# Fitting a minibinder to a nuclear transport factor 2 family protein

The surface this binder covers spans helices, strands and loops, mixing aromatic and aliphatic side chains with charged ones. It belongs to a nuclear transport factor 2 family protein from Actinomycetes. Every structure and binding effect here is computed rather than measured.

Target sequence: MPHRSSSAPTRVSAELHVEVQAFYAFQLPLLEDRKLEEFVHTFTEDGSYAQVKDGWELAGRENLLAAMSQAIPYYGNKIFRHWFDKFVIEQVAEDEISVVFRSLVSVTDETGAVVLEPSSTVEDILVRRDGRLFTRSRVVRRDVAAPDGAPADAD

Starting minibinder, 91 residues: SKETEKIIETLIRILIKFAVGGGLEALTEEEKEQRREGFQKVLDMGYVERSKTRRRLIRAIRKRGKKNPDMTDEKEKKLVALVRVILSYGL

Each design alters the template, meaning the best binder so far, and is compared with it.

## 1. Binder positions 82 and 89

The changes are leucine 82 to phenylalanine and tyrosine 89 to glutamate. Leu82, in helix 4, touches target Gln70. Tyr89, in the terminal loop, lies against target Pro118 and Arg142, its backbone hydrogen-bonding to Gln51, Asp54 and Arg142. How does this design compare with the template in affinity?

Prediction: It falls short. Phe82 adds contact with target Ala66 and Ala67, but Glu89 keeps only the Arg142 packing. The lost loop bonds may be responsible, though neither change is tested alone.

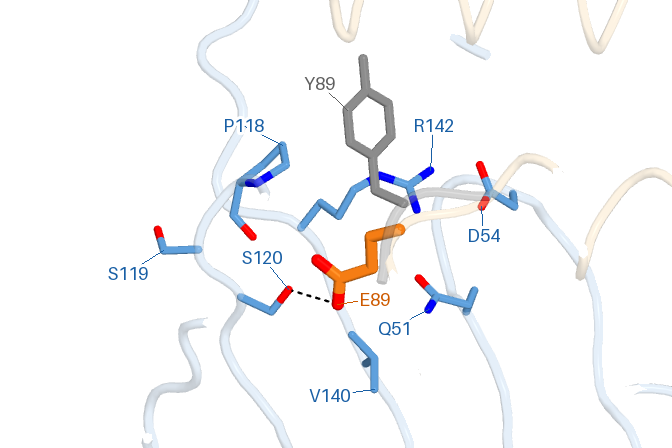
Tyrosine 89 to glutamate, with the old side chain gray, the new one orange, and target residues including Gln51, Pro118 and Arg142 blue. Dashes in these pictures mark polar contacts in a single prediction; the text follows the consensus of the predictions, so the two can differ.

## 2. Binder positions 89 and 91

This design pairs tyrosine 89 to asparagine with leucine 91 to phenylalanine. Tyr89 rests on target Pro118 and Arg142, and the terminal Leu91 on Trp56, Ala71 and Ile72. Is binding weaker or stronger?

Prediction: Much stronger, and this becomes the template. Asn89 hydrogen-bonds to target Glu117, while Phe91 keeps leucine's partners and adds target Tyr49, Leu64 and Met68. Binder Arg50 also gains a salt bridge to Glu117. A better-filled hydrophobic pocket and new polar bonds may both contribute.

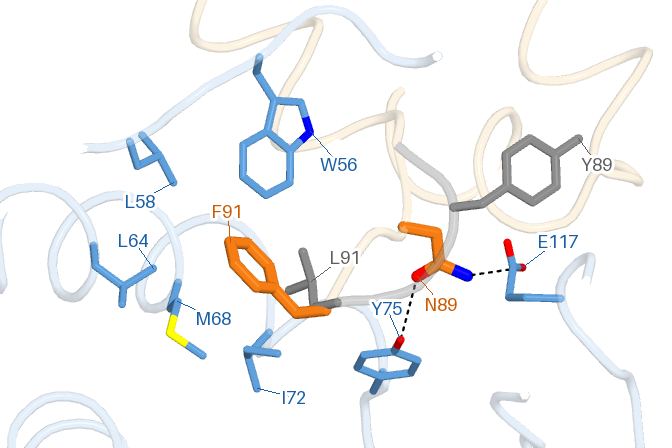
Tyrosine 89 to asparagine and leucine 91 to phenylalanine, with target Trp56, Met68 and Glu117.

## 3. Binder position 89

Asn89 touches target Tyr75 and hydrogen-bonds to Glu117 and Arg142. What happens to affinity on changing asparagine 89 to tryptophan?

Prediction: It falls sharply. Trp89 gives up those bonds and settles against target Leu31, Met68, Ala71, Ile72 and Tyr75, while binder Phe91 loses target Trp56, Leu64 and Ala71. The two aromatic side chains probably compete for one pocket.

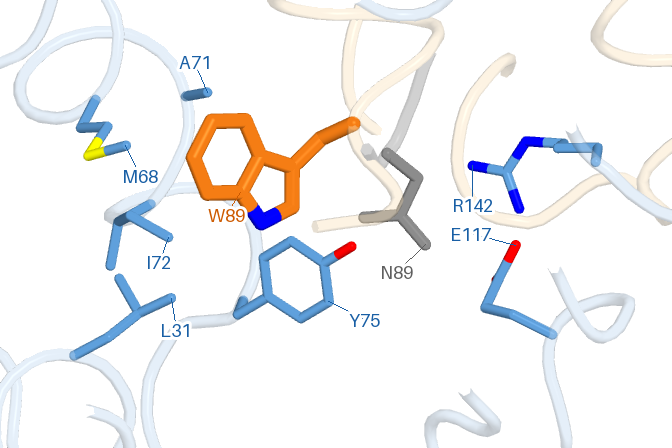
Asparagine 89 to tryptophan, with target Met68, Tyr75 and Glu117.

## 4. Binder positions 54 and 82

Here arginine 54 to serine accompanies leucine 82 to glutamate. Arg54, in helix 3, forms a salt bridge with target Asp54, and Leu82 meets target Gln70. How does affinity compare with the template's?

Prediction: It matches closely, so the template stays. Ser54 has no lasting contact, and Glu82 only grazes target Gln70, suggesting that neither original contact is essential.

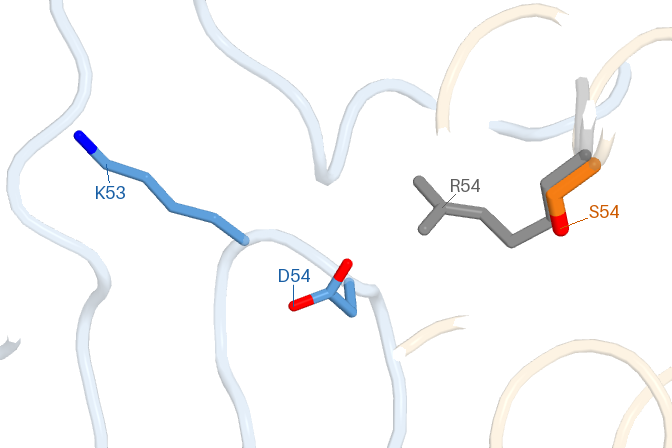
Arginine 54 to serine, with target Lys53 and Asp54.

## 5. Binder position 50

Arg50, in helix 3, pairs with target Glu117 but also sits near the like charge of target Arg142. Is binding weaker or stronger after changing arginine 50 to glutamine?

Prediction: Much weaker. Gln50 holds no steady contact, and two hydrogen bonds disappear: binder Asn89 to target Glu117, and binder Ser88 to target Arg142. The salt bridge seems to organize its neighbors, outweighing any repulsion.

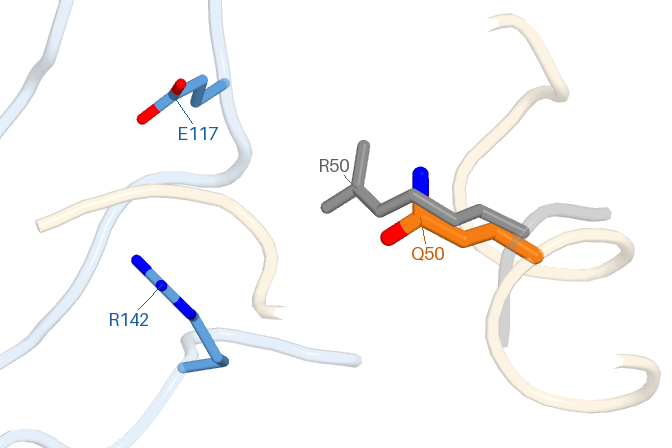
Arginine 50 to glutamine, with target Glu117 and Arg142.

## 6. Binder position 58

Ile58, in helix 3, leans on Asp155 at the target's end. What does changing isoleucine 58 to valine do to affinity?

Prediction: It holds steady, and the template stays. Val58 still reaches target Asp155, so isoleucine's extra carbon appears dispensable.

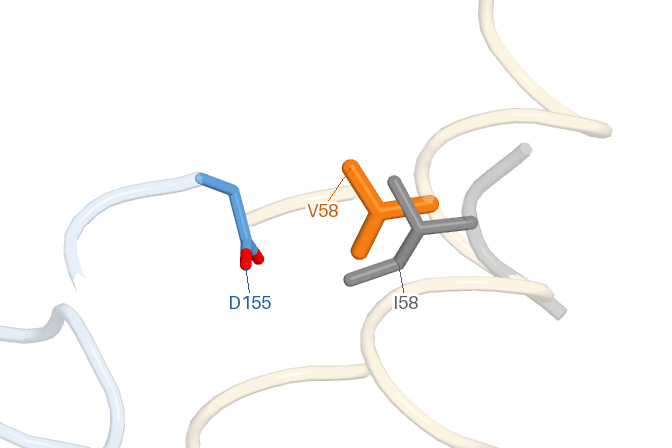
Isoleucine 58 to valine, with target Asp155.

## 7. Binder position 58

Changing isoleucine 58 to lysine puts a positive charge where a nonpolar side chain touches target Asp155. How does this design measure up?

Prediction: It roughly equals the template and is not kept. Lys58 forms a salt bridge with target Asp155, while binder Arg54 loses its bridge to target Asp54. The gain and loss may cancel.

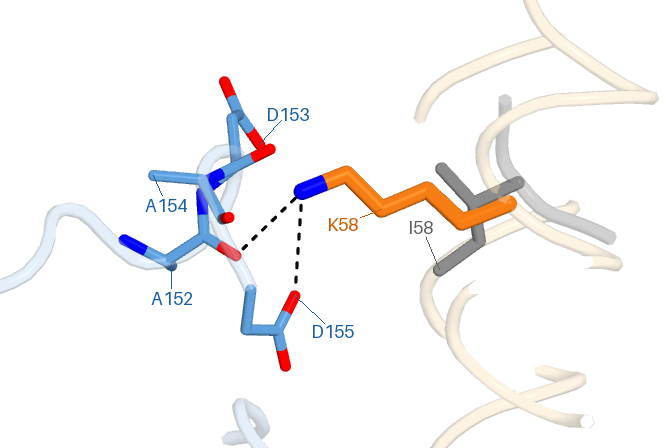
Isoleucine 58 to lysine, with target Asp153 and Asp155.

## 8. Binder positions 50 and 88

The changes are arginine 50 to tyrosine and serine 88 to tyrosine. Arg50 pairs with target Glu117, while Ser88, ending helix 4, touches target Asp54 and hydrogen-bonds to Trp56 and Arg142. Weaker or stronger?

Prediction: Far weaker. Tyr50 finds no stable partner, Tyr88 lies against target Gln51 and Arg142, and the binder shifts on the target. Losing arginine could be explanation enough, given design 5, although bulk at position 88 may add strain.

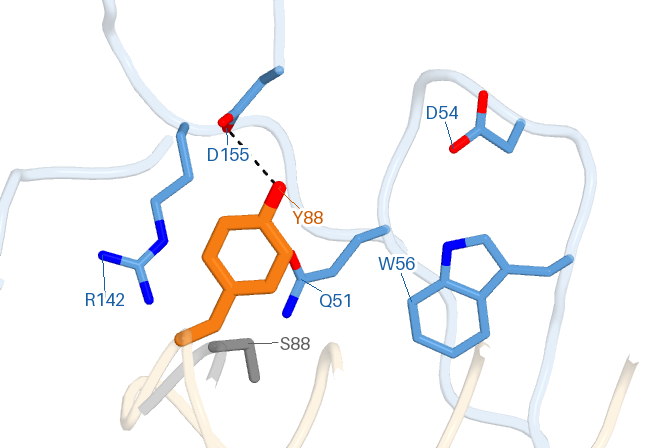
Serine 88 to tyrosine, with target Gln51, Trp56 and Arg142.

## 9. Binder position 59

Arg59, in helix 3, only brushes target Asp155. How does affinity respond to changing arginine 59 to methionine?

Prediction: It stays about level, and the template is retained. Met59 makes no persistent contact, so this position probably lies outside the working interface.

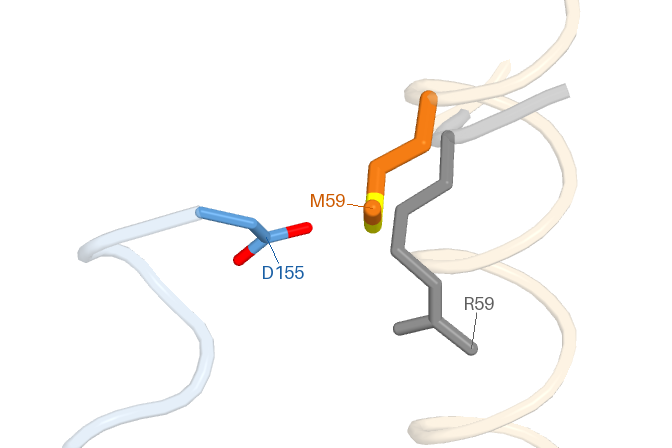
Arginine 59 to methionine, with target Asp155.

## 10. Binder position 81

Ala81, in helix 4, has no regular contact with the target. How does the design with alanine 81 to leucine compare in affinity?

Prediction: It outperforms the template and replaces it. Leu81 reaches Leu58 on a target strand, probably burying nonpolar surface that alanine is too short to cover.

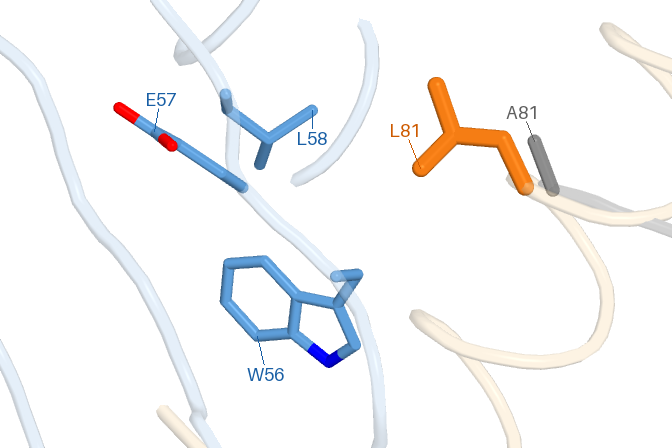
Alanine 81 to leucine, with target Trp56, Glu57 and Leu58.

## 11. Binder position 84

Arg84, in helix 4, hydrogen-bonds to the backbone of target Gly55, lies on Trp56 and forms a salt bridge with Asp155. Does changing arginine 84 to lysine weaken or strengthen binding?

Prediction: Neither, so arginine stays. Lys84 lacks the salt bridge but keeps the target Gly55 bond and Trp56 packing, which may matter more.

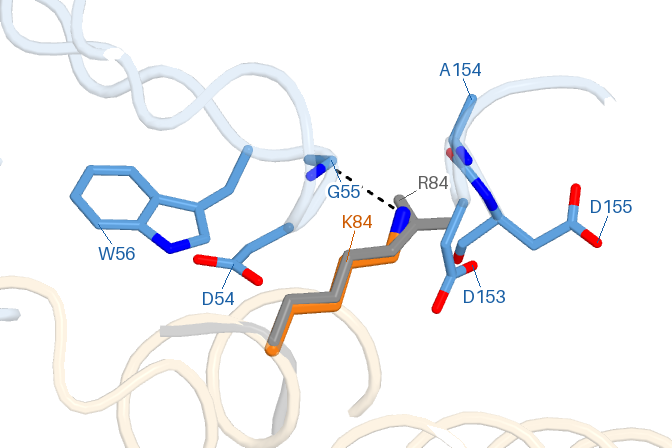
Arginine 84 to lysine, with target Gly55, Trp56 and Asp155.

## 12. Binder position 40

Gln40, in helix 2, skims target Tyr74. What happens to affinity on changing glutamine 40 to tryptophan?

Prediction: It holds steady, and the change is dropped. Trp40 lies against target Tyr74 and hydrogen-bonds to its backbone, but binder Arg54 loses its bridge to target Asp54, possibly offsetting the gain.

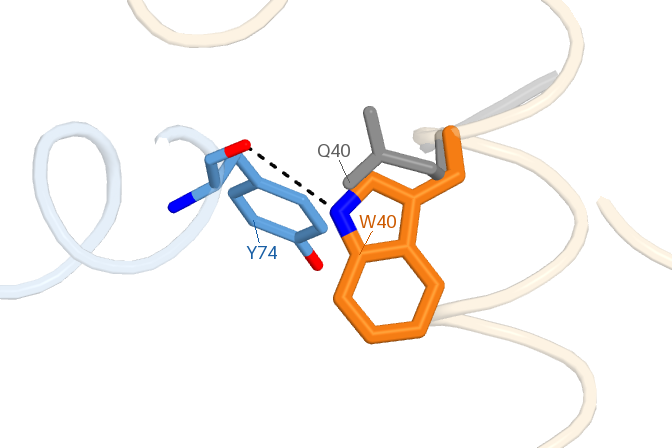
Glutamine 40 to tryptophan, with target Tyr74.

## 13. Binder position 35

Arg35, in helix 2, hydrogen-bonds to target Gln70. How does the design with arginine 35 to tyrosine fare against the template?

Prediction: It is a close match and is not adopted. Tyr35 makes only glancing contact with target Gln70 and Tyr74, suggesting that the lost hydrogen bond contributes little.

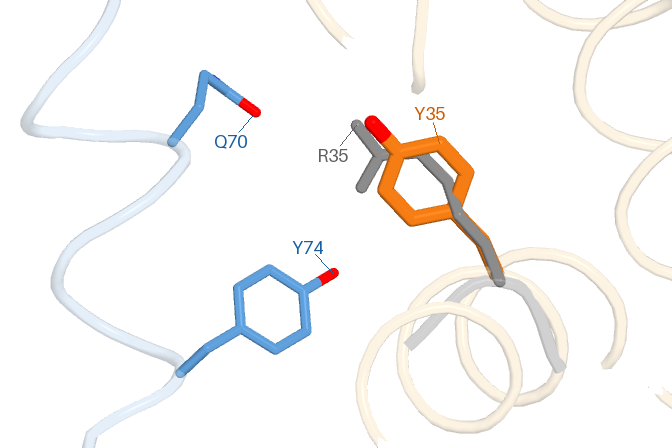
Arginine 35 to tyrosine, with target Gln70 and Tyr74.

## 14. Binder position 35

Changing arginine 35 to methionine replaces the same partner of target Gln70 with an uncharged chain. Is binding weaker or stronger?

Prediction: Stronger, making this the template. Met35 rests on target Tyr74, binder Leu43 and Val85 gain contacts with target Tyr75, and binder Asp44 pairs with target Lys78. Flexible, nonpolar methionine may fit against the Tyr74 ring better than charged arginine or rigid tyrosine.

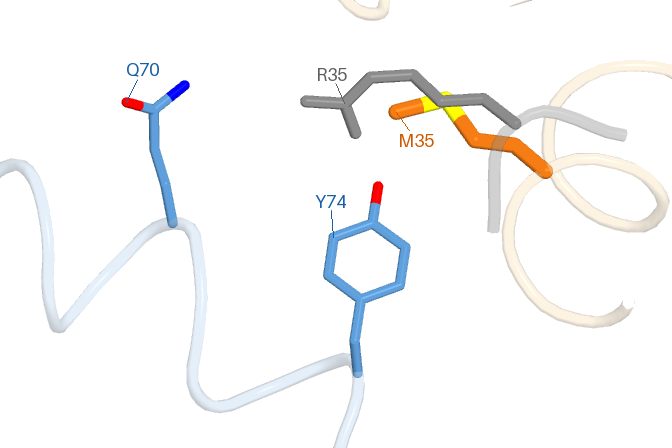
Arginine 35 to methionine, with target Gln70 and Tyr74.

## 15. Binder positions 86 and 88

This design combines isoleucine 86 to arginine with serine 88 to histidine, both in helix 4. Ile86 sits against target Ala71 and Tyr74, while Ser88 hydrogen-bonds to target Asp54, Trp56 and Arg142. What happens to affinity?

Prediction: It falls steeply. No reliable bound arrangement emerges, so contacts cannot explain the result. Charge on a nonpolar patch and crowding at position 88 are both plausible causes.

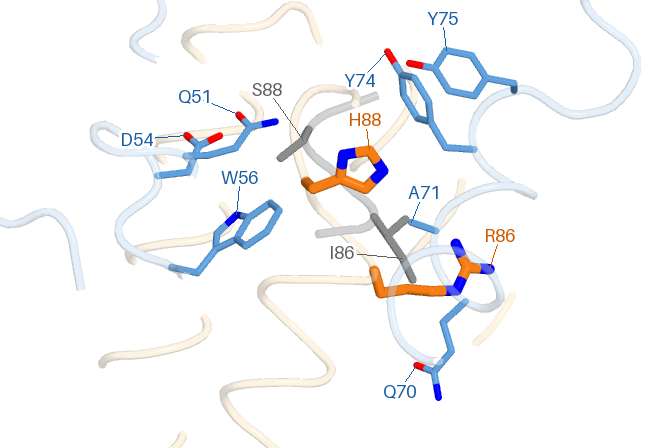
Isoleucine 86 to arginine and serine 88 to histidine, with target Asp54, Trp56, Ala71 and Tyr74.

## 16. Binder position 44

Asp44, in helix 2, forms a salt bridge with target Lys78. How does the design with aspartate 44 to serine compare in affinity?

Prediction: It is about level with the template, which stays. Ser44 has no lasting contact, while binder Leu43 regains target Tyr74. The bridge apparently adds little.

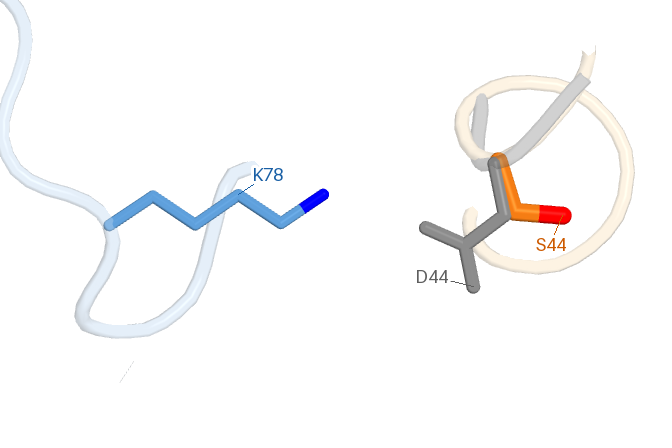
Aspartate 44 to serine, with target Lys78.

## What the predictions favor

Design 14 is the best overall, with predicted binding far stronger than the start's. It carries arginine 35 to methionine, alanine 81 to leucine, tyrosine 89 to asparagine and leucine 91 to phenylalanine.

Final sequence: SKETEKIIETLIRILIKFAVGGGLEALTEEEKEQMREGFQKVLDMGYVERSKTRRRLIRAIRKRGKKNPDMTDEKEKKLVLLVRVILSNGF

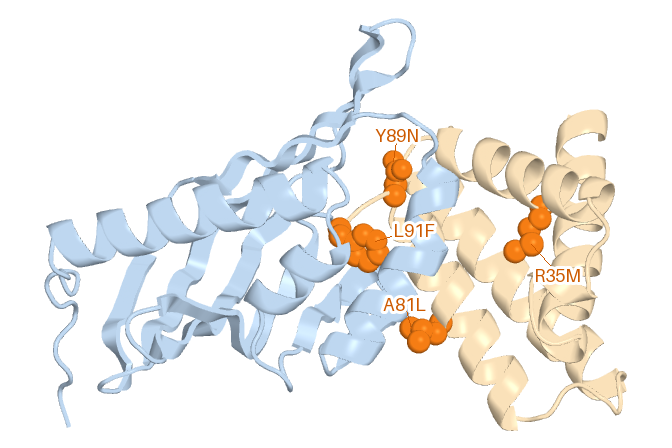
The final complex, with the target pale blue, the binder pale orange and the changed side chains as orange spheres.

In the binder's terminal loop, the predictions favor a pair introduced together: aromatic Phe91 among target Tyr49, Trp56, Met68 and Ile72, and small, polar Asn89 beside target Glu117. They also favor positive Arg50 pairing with that glutamate. Farther out, they reward nonpolar side chains that reach a partner, with binder Leu81 on target Leu58 and binder Met35 on target Tyr74.

Binder position 84 accepts either arginine or lysine, and the changes tried at 40, 44, 54, 58 and 59 make little predicted difference. The predictions argue against tryptophan at 89 and against removing Arg50. Less certainly, because these changes come only in pairs, they disfavor glutamate at 89, arginine in place of hydrophobic Ile86, and a bulky ring in place of the small, hydrogen-bonding Ser88.